# Reading a minibinder interface on a Clostridium TetR protein

How do you cover a helical surface where leucines and aromatic rings sit among glutamines and charged side chains? A binder must shield the greasy parts from water without stranding the polar groups. That is the problem posed by this site on the regulatory protein TetR from Clostridium.

Target sequence: MPKTEEQNQKIQDKRKEEILEAALEEFSRKGYSGTKISDIIKRAEISQGLIYHYYKSKEELYLAVIEKSIELSMGLVETIRNSNLKGWAGIYAMTQYLVQWLRSGGEGKVRFFFIQQASMLEPMPVEVKTALAKSMQMLEFTKILIEEAQKEGKVIEGDPRMLATIYWQLLQGIILSDIILDNIGTSNDESNTPDENIILRIIKK

Starting minibinder: MNLDDLDPDNLKLALELERFGKELIEREGEDLTAGSFSRRFGRKFREIKRKNPGKFNSASAAEFIFRRLFFPHLVKRYAAQ

Here is the predicted structure of the unmutated complex.
């Protein structure tokens, strides 16, 4: 059966996604240095020739996983903006989304942890630094939501940038703690993630 | 993300999850809180994964569906206040 250029492109896109998902898992669990391309090939169930067709080195693949992860994170900002959720409604919706994302058992916390690892690279390649700097947009967006919620009387008084920083520091701690508990085997089927109401008490008026 | 890029098993199960979420919103309307939707959607996602080992492994698809249903529902609830 003959394949069109559109069909060929869809096949290539599917292969890239499979490689990136496998790479995310391997890099997040073993770190950059502890991951071999062969580990990723095995997890993705692809040939060595196929992975080389898309990515010329472990370094190139690592950057691609970072860029994909940041792109997906920024998609949340765009979704909230396009939904016209502002102020308290926006912060509450974002927190509810993040809580459910952590509880879904999906890529969310793995991806979050992977980005934290990448942020600790030494030396940090300039391409990695450039990609990670985009995360400041999330903090700025959160600061704006907090300012709006303060005007609504829903968030405590104080520097909105500091409140946004504390908010994200708490979420980072929750995600890391969940990963640690999973790794040492003390987690059960019940979620260890606090609900949005408890999380938001740190800023709620 | 384009759900049509999923393999047939993942696509079928992703559409099952999407149908569940849409029906929940339709049935309960404004009485469905964001928290209740989130918990019930997450429970359904885990159920589908458990009942279909190896056949529904695209957490990205579940997240995409959740966002497409969750945020428009919140907007409707706030407009109804």
């Amino acid at each position: 059966m003959p394949k069109t250029e559109e069909q060929n492109q869809k096949i290539q896109d599917k292969r890239k996604e499979e490689i990136l998902e496998a790479a995310l898992e391997e890099f997040s669990r073993k770190g950059y240095s502890g991951t071999k391309i062969s580990d990723i090939i095995k997890r993705a169930e692809i040939s060595q020739g196929l992975i080389y067709h898309y990515y010329k080195s472990k370094e190139e693949l690592y950057l691609a996983v970072i860029e994909k992860s940041i792109e997906l994170s920024m998609g949340l900002v765009e979704t909230i903006r396009n939904s016209n959720l502002k102020g308290w409604a926006g912060i509450y919706a974002m927190t509810q989304y993040l809580v459910q994302w952590l509880r879904s058992g999906g890529e969310g916390k793995v991806r979050f942890f992977f980005i934290q690892q990448a942020s600790m690279l030494e030396p940090m390649p300039v391409e990695v630094k450039t990609a990670l700097a985009k995360s400041m947009q999330m903090l700025e967006f959160t600061k704006i939501l907090i300012e709006e919620a303060q005007k609504e009387g829903k968030v405590i008084e104080g520097d909105p940038r500091m409140l946004a920083t504390i908010y994200w520091q708490l979420l980072q701690g929750i995600i890391l703690s969940d990963i640690i508990l999973d790794n040492i085997g003390t987690s059960n089927d019940e979620s260890n993630t606090p609900d949005e109401n408890i999380i938001l008490r740190i800023i709620k008026k | 993300m384009n759900l049509d890029d999923l393999d047939p098993d993942n696509l079928k199960l992703a559409l099952e999850l999407e149908r569940f979420g849409k029906e929940l919103i339709e049935r309960e309307g404004e009485d469905l809180t964001a928290g209740s939707f989130s918990r019930r959607f997450g429970r359904k996602f885990r159920e589908i994964k458990r009942k279909n080992p190896g056949k529904f492994n695209s957490a990205s698809a579940a997240e995409f569906i959740f966002r497409r249903l969750f945020f428009p529902h919140l907007v409707k609830r706030y407009a109804a206040q």

All structures and binding outcomes here are computed predictions, with no measurements behind them.

At the start, binder helix 3 lays Phe66, Phe70 and Phe71 against target Tyr97, while helix 2 meets target Gln96 and Gln100. Each design is made from, and compared with, the best so far: the incumbent.

## S38T

S38T gives a poorer predicted binder. Binder Ser38, in helix 2, rests against target Gln100, and with threonine no reliable complex emerges. The added methyl branch may crowd this spot.

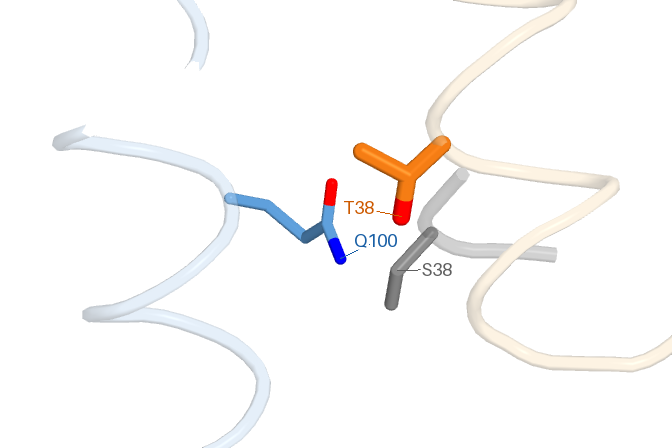
S38T beside target Gln100, with the old side chain gray, the new one orange and target residues blue. Each close-up shows one of several predicted models, with close polar atoms joined by dashes; only those that persist from model to model count as bonds in the text.

## K49N

Predicted affinity falls with K49N, also in helix 2. Binder Lys49 has no consistent partner in the starting complex, and the mutant cannot be placed confidently, so contacts do not explain the loss.

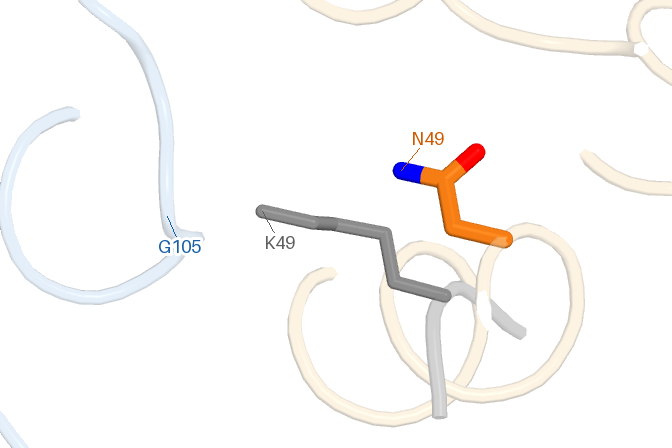
K49N with target Gly105.

## F45S

F45S is predicted to be tolerated, without displacing the incumbent. This helix 2 phenylalanine makes no lasting target contact, whereas serine touches target Ser104. The binder shifts, gaining a hydrogen bond from its Ser38 to target Arg103 while its Phe71 leaves target Leu76 and Tyr97. These changes may cancel.

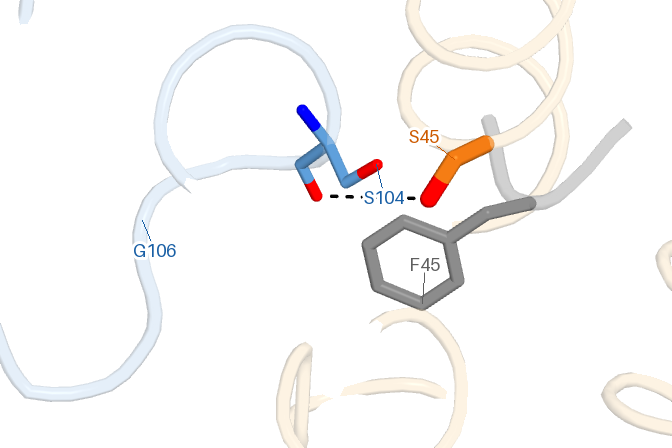
F45S with target Ser104 and Gly106.

## R67A

R67A leaves predicted affinity about level, so the starting design stays. Like arginine, alanine at this helix 3 position touches target Tyr97. Binder Glu63 loses its hydrogen bond to that tyrosine, but binder Asn57 gains one to target Glu18. The long side chain seems dispensable in this background.

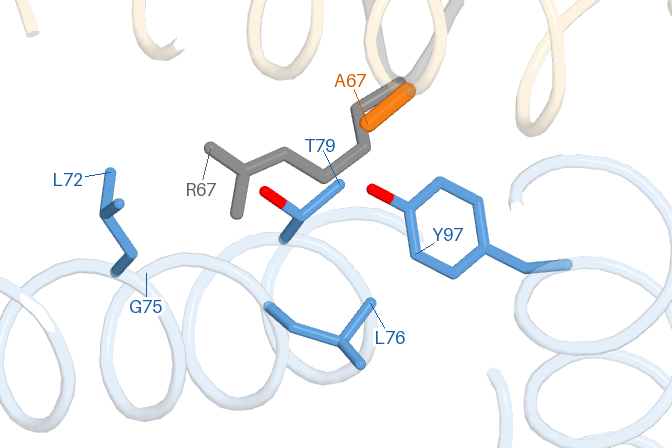
R67A among target Leu72, Leu76, Thr79 and Tyr97.

## S38A

S38A is predicted to boost binding and becomes the incumbent. Alanine keeps the contact with target Gln100, and binder Lys49 gains a salt bridge to target Glu21. Alanine favors helices and has no hydroxyl to dehydrate, which plausibly suits a close approach.

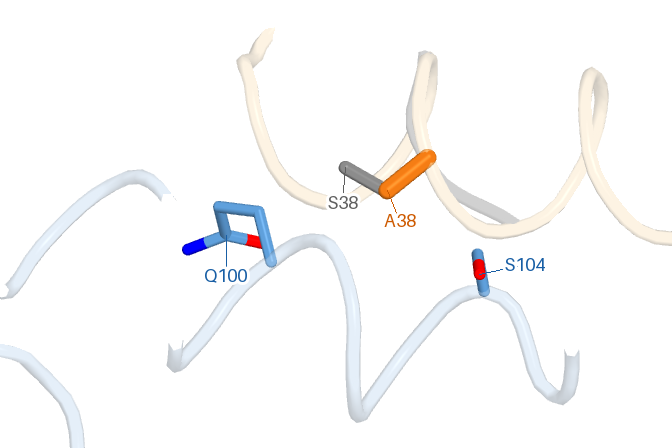
S38A near target Gln100 and Ser104, with the old binder laid onto the new pose.

## R43N and E63Y

Together, R43N and E63Y are predicted to be very damaging, and no dependable pose remains. Binder Arg43 has no regular target partner, but binder Glu63 hydrogen-bonds to target Tyr97 and leans on Trp101. A bulky ring may fit badly there, though neither mutation is tested alone.

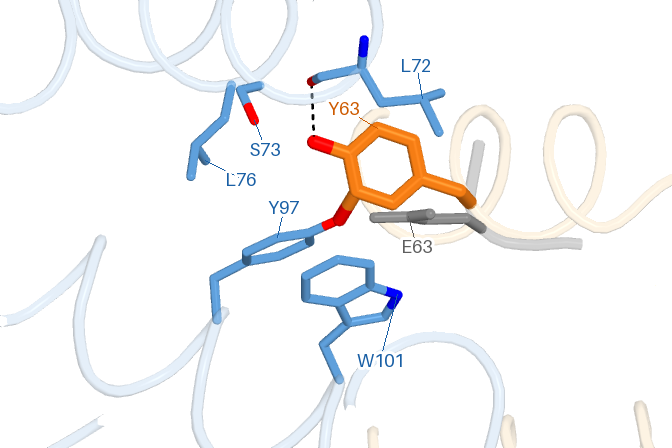
E63Y with target Leu72, Leu76, Tyr97 and Trp101.

## A38Q

Predicted affinity falls sharply with A38Q. The alanine's contact with target Gln100 gives way to an uncertain binding mode. As with threonine, limited room is a reasonable inference.

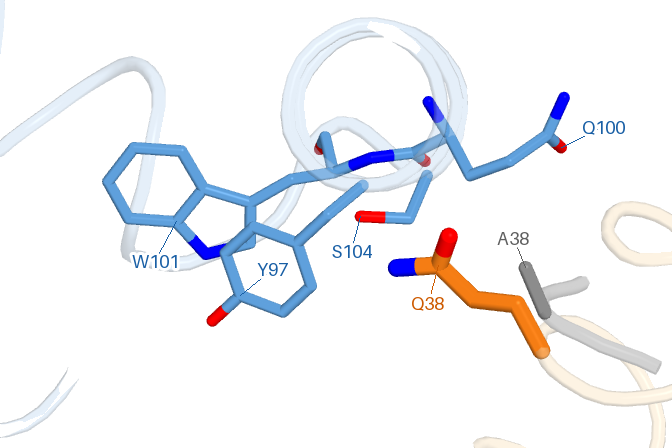
A38Q among target Tyr97, Gln100, Trp101 and Ser104.

## D5L and L6K

D5L with L6K, in the binder's N-terminal loop, is predicted to be harmful. Leu5 loses the aspartate's faint contact with target Lys10. Binder Lys6 touches that lysine, but the backbone hydrogen bonds to it from binder positions 4 and 6 disappear. Making the loop more positive beside a lysine may contribute.

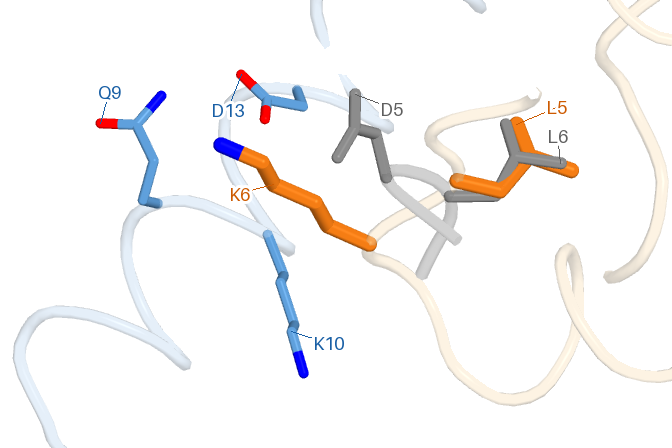
D5L and L6K with target Gln9, Lys10 and Asp13.

## N57F and R67F

Combining N57F and R67F makes a far poorer predicted binder, with no trustworthy pose. In the incumbent, binder loop residue Asn57 hydrogen-bonds to target Glu18, and binder Arg67 to target Tyr97 and the Leu72 backbone. Phenylalanine side chains cannot make these bonds, although the blame cannot be divided.

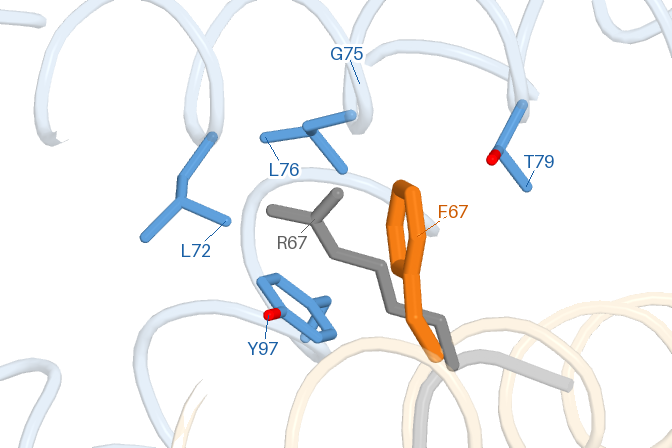
R67F with target Leu72, Leu76, Thr79 and Tyr97.

## G35E and F45L

G35E plus F45L is predicted to be advantageous, and both helix 2 mutations carry forward. Binder Gly35 grazes target Gln100, and glutamate also brushes target Arg103. Position 45 still lacks a steady partner, while binder Lys49 gains a salt bridge to target Glu107. A firmer helix or better charge matching could contribute, but neither mutation is isolated.

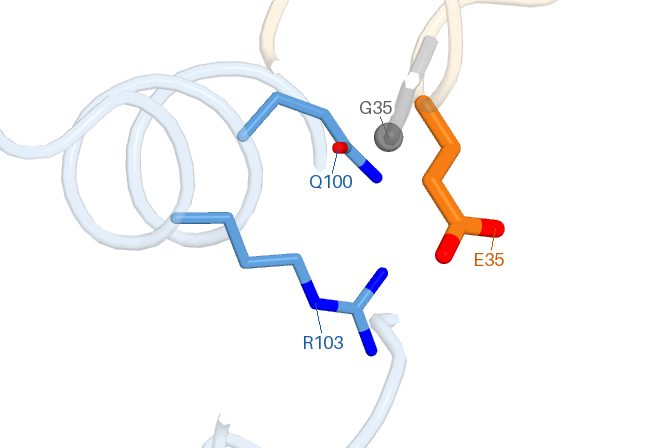
G35E beside target Gln100 and Arg103.

## K55E

K55E is predicted to diminish binding. This binder loop lysine only skims target Lys14, and glutamate holds no target contact. Charge reversal looks attractive on paper, yet no salt bridge forms, and the contacts leave the decline unexplained.

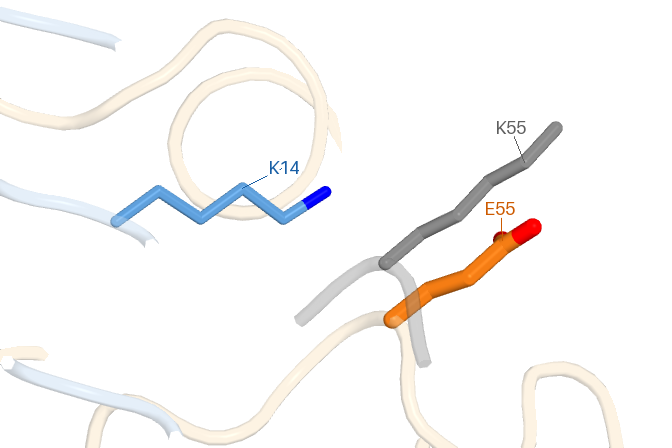
K55E with target Lys14.

## A38Y

A38Y is predicted to be severely harmful. With a large ring replacing the methyl against target Gln100, the binder has no convincing placement. This again suggests a size limit.

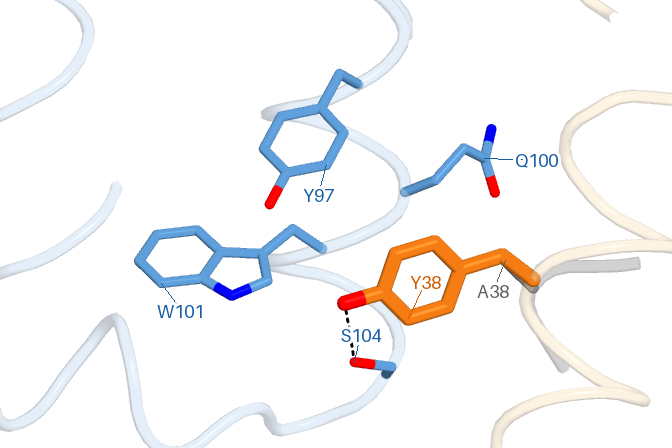
A38Y among target Tyr97, Gln100, Trp101 and Ser104.

## E35L

With E35L, predicted affinity falls steeply. Leucine makes the same glancing contacts with target Gln100 and Arg103, while the bridge from binder Lys49 to target Glu107 is lost. Removing a negative charge near the arginine may matter, though the local contacts hardly account for so large an effect.

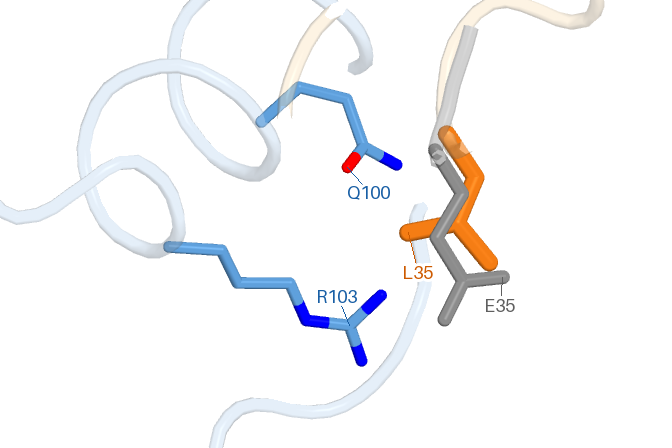
E35L beside target Gln100 and Arg103.

## A34L

A34L yields a far better predicted binder and takes over as incumbent. Alanine at this helix 2 position sits against target Gln100, yet leucine only lightly touches target Gln96 and Gln100. Binder Glu35 now settles against Gln100, and the binder's N-terminal loop gives up contacts with target Lys10 and Lys14. The benefit may therefore be indirect, perhaps through how the helix is seated.

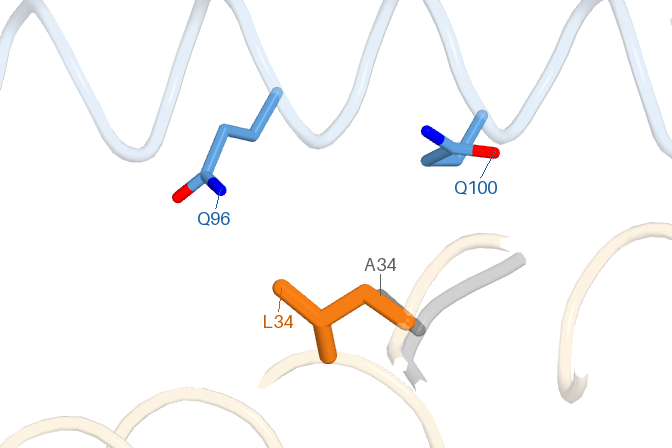
A34L with target Gln96 and Gln100.

## E35F and R67M

Pairing E35F with R67M is predicted to diminish binding greatly. Binder Phe35 touches target Arg103 but cannot keep the salt bridge that Glu35 makes in this incumbent. Binder Met67 preserves packing on target Leu76, Thr79 and Tyr97 but loses arginine's hydrogen bonds. Either polar loss could be responsible.

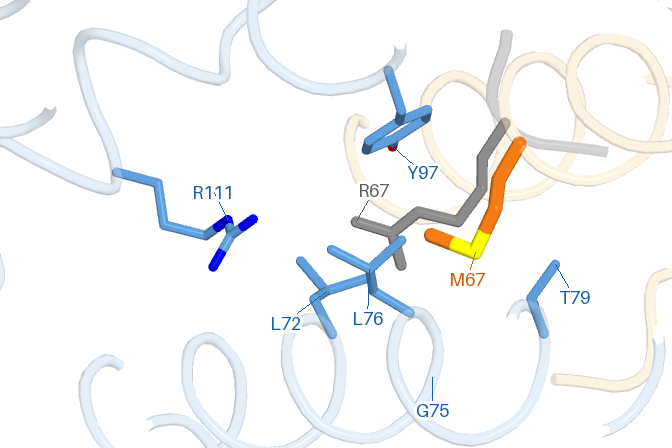
R67M with target Leu76, Thr79, Tyr97 and Arg111.

## L6M and F41I

L6M and F41I together are predicted to be highly damaging, leaving no credible complex. Binder Leu6 and Phe41 make only marginal contact with target Lys14 and Ser104, respectively, which explains little. A branched isoleucine might disturb helix 2, but that is conjecture.

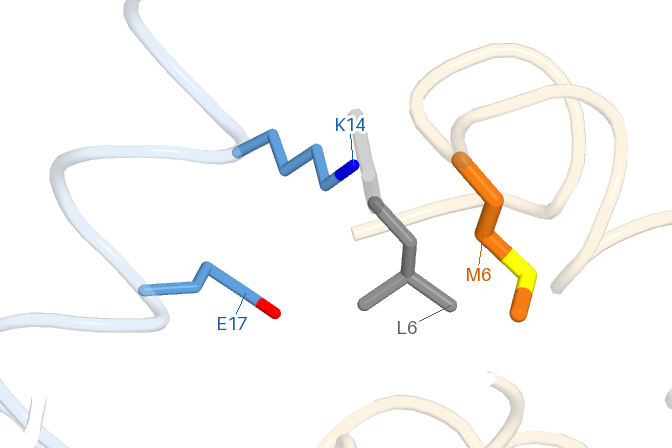
L6M near target Lys14 and Glu17.

## D7H and R67T

D7H with R67T produces a poorer predicted binder. In the binder loop, histidine trades aspartate's like-charge approach to target Glu18 for contact with target Lys14 and Arg15. Binder Thr67 still hydrogen-bonds to target Tyr97 but no longer reaches Leu76 or the Leu72 backbone. The bridge from binder Glu35 to target Arg103 also goes, so several causes are possible.

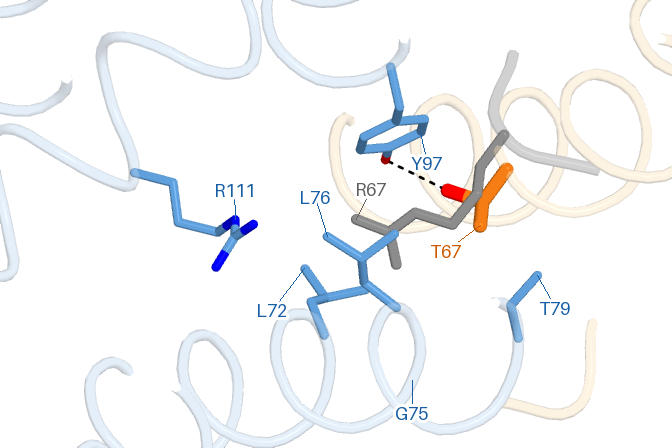
R67T with target Leu72, Leu76, Thr79 and Tyr97.

## What the predictions favor

The best design carries A34L, G35E, S38A and F45L. It is a far better predicted binder than the start, with a confidently modelled interface.

Final sequence: MNLDDLDPDNLKLALELERFGKELIEREGEDLTLESFARRFGRKLREIKRKNPGKFNSASAAEFIFRRLFFPHLVKRYAAQ

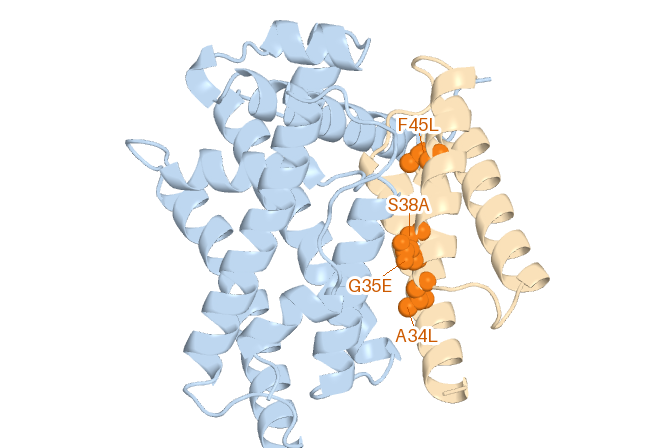
The final complex, with the target pale blue, the binder pale orange and side chains that differ from the start as orange spheres.

Binder helix 3 supplies the hydrophobic face. Its Phe66, Phe70 and Phe71 gather around target Tyr97, and its Leu74 and Tyr78 cover target Ala93, although no mutation tests these positions. Alongside them, binder Glu63 pairs with target Arg111, and binder Arg67 combines packing with hydrogen bonds. Alanine is tolerated at 67 in the starting background, while the other replacements at 63 and 67 lose in paired mutations, so the case for keeping them is tentative.

On binder helix 2, the predictions favor leucine at 34, glutamate at 35 near target Arg103, and a small alanine at 38 against target Gln100. They also favor keeping binder Lys49, which ends up paired with target Glu107, and loop residue Lys55. Position 45 appears more forgiving. Avoid branching or bulk at 38 and hydrophobic residues at 35, and be wary of making the binder's polar rim greasier.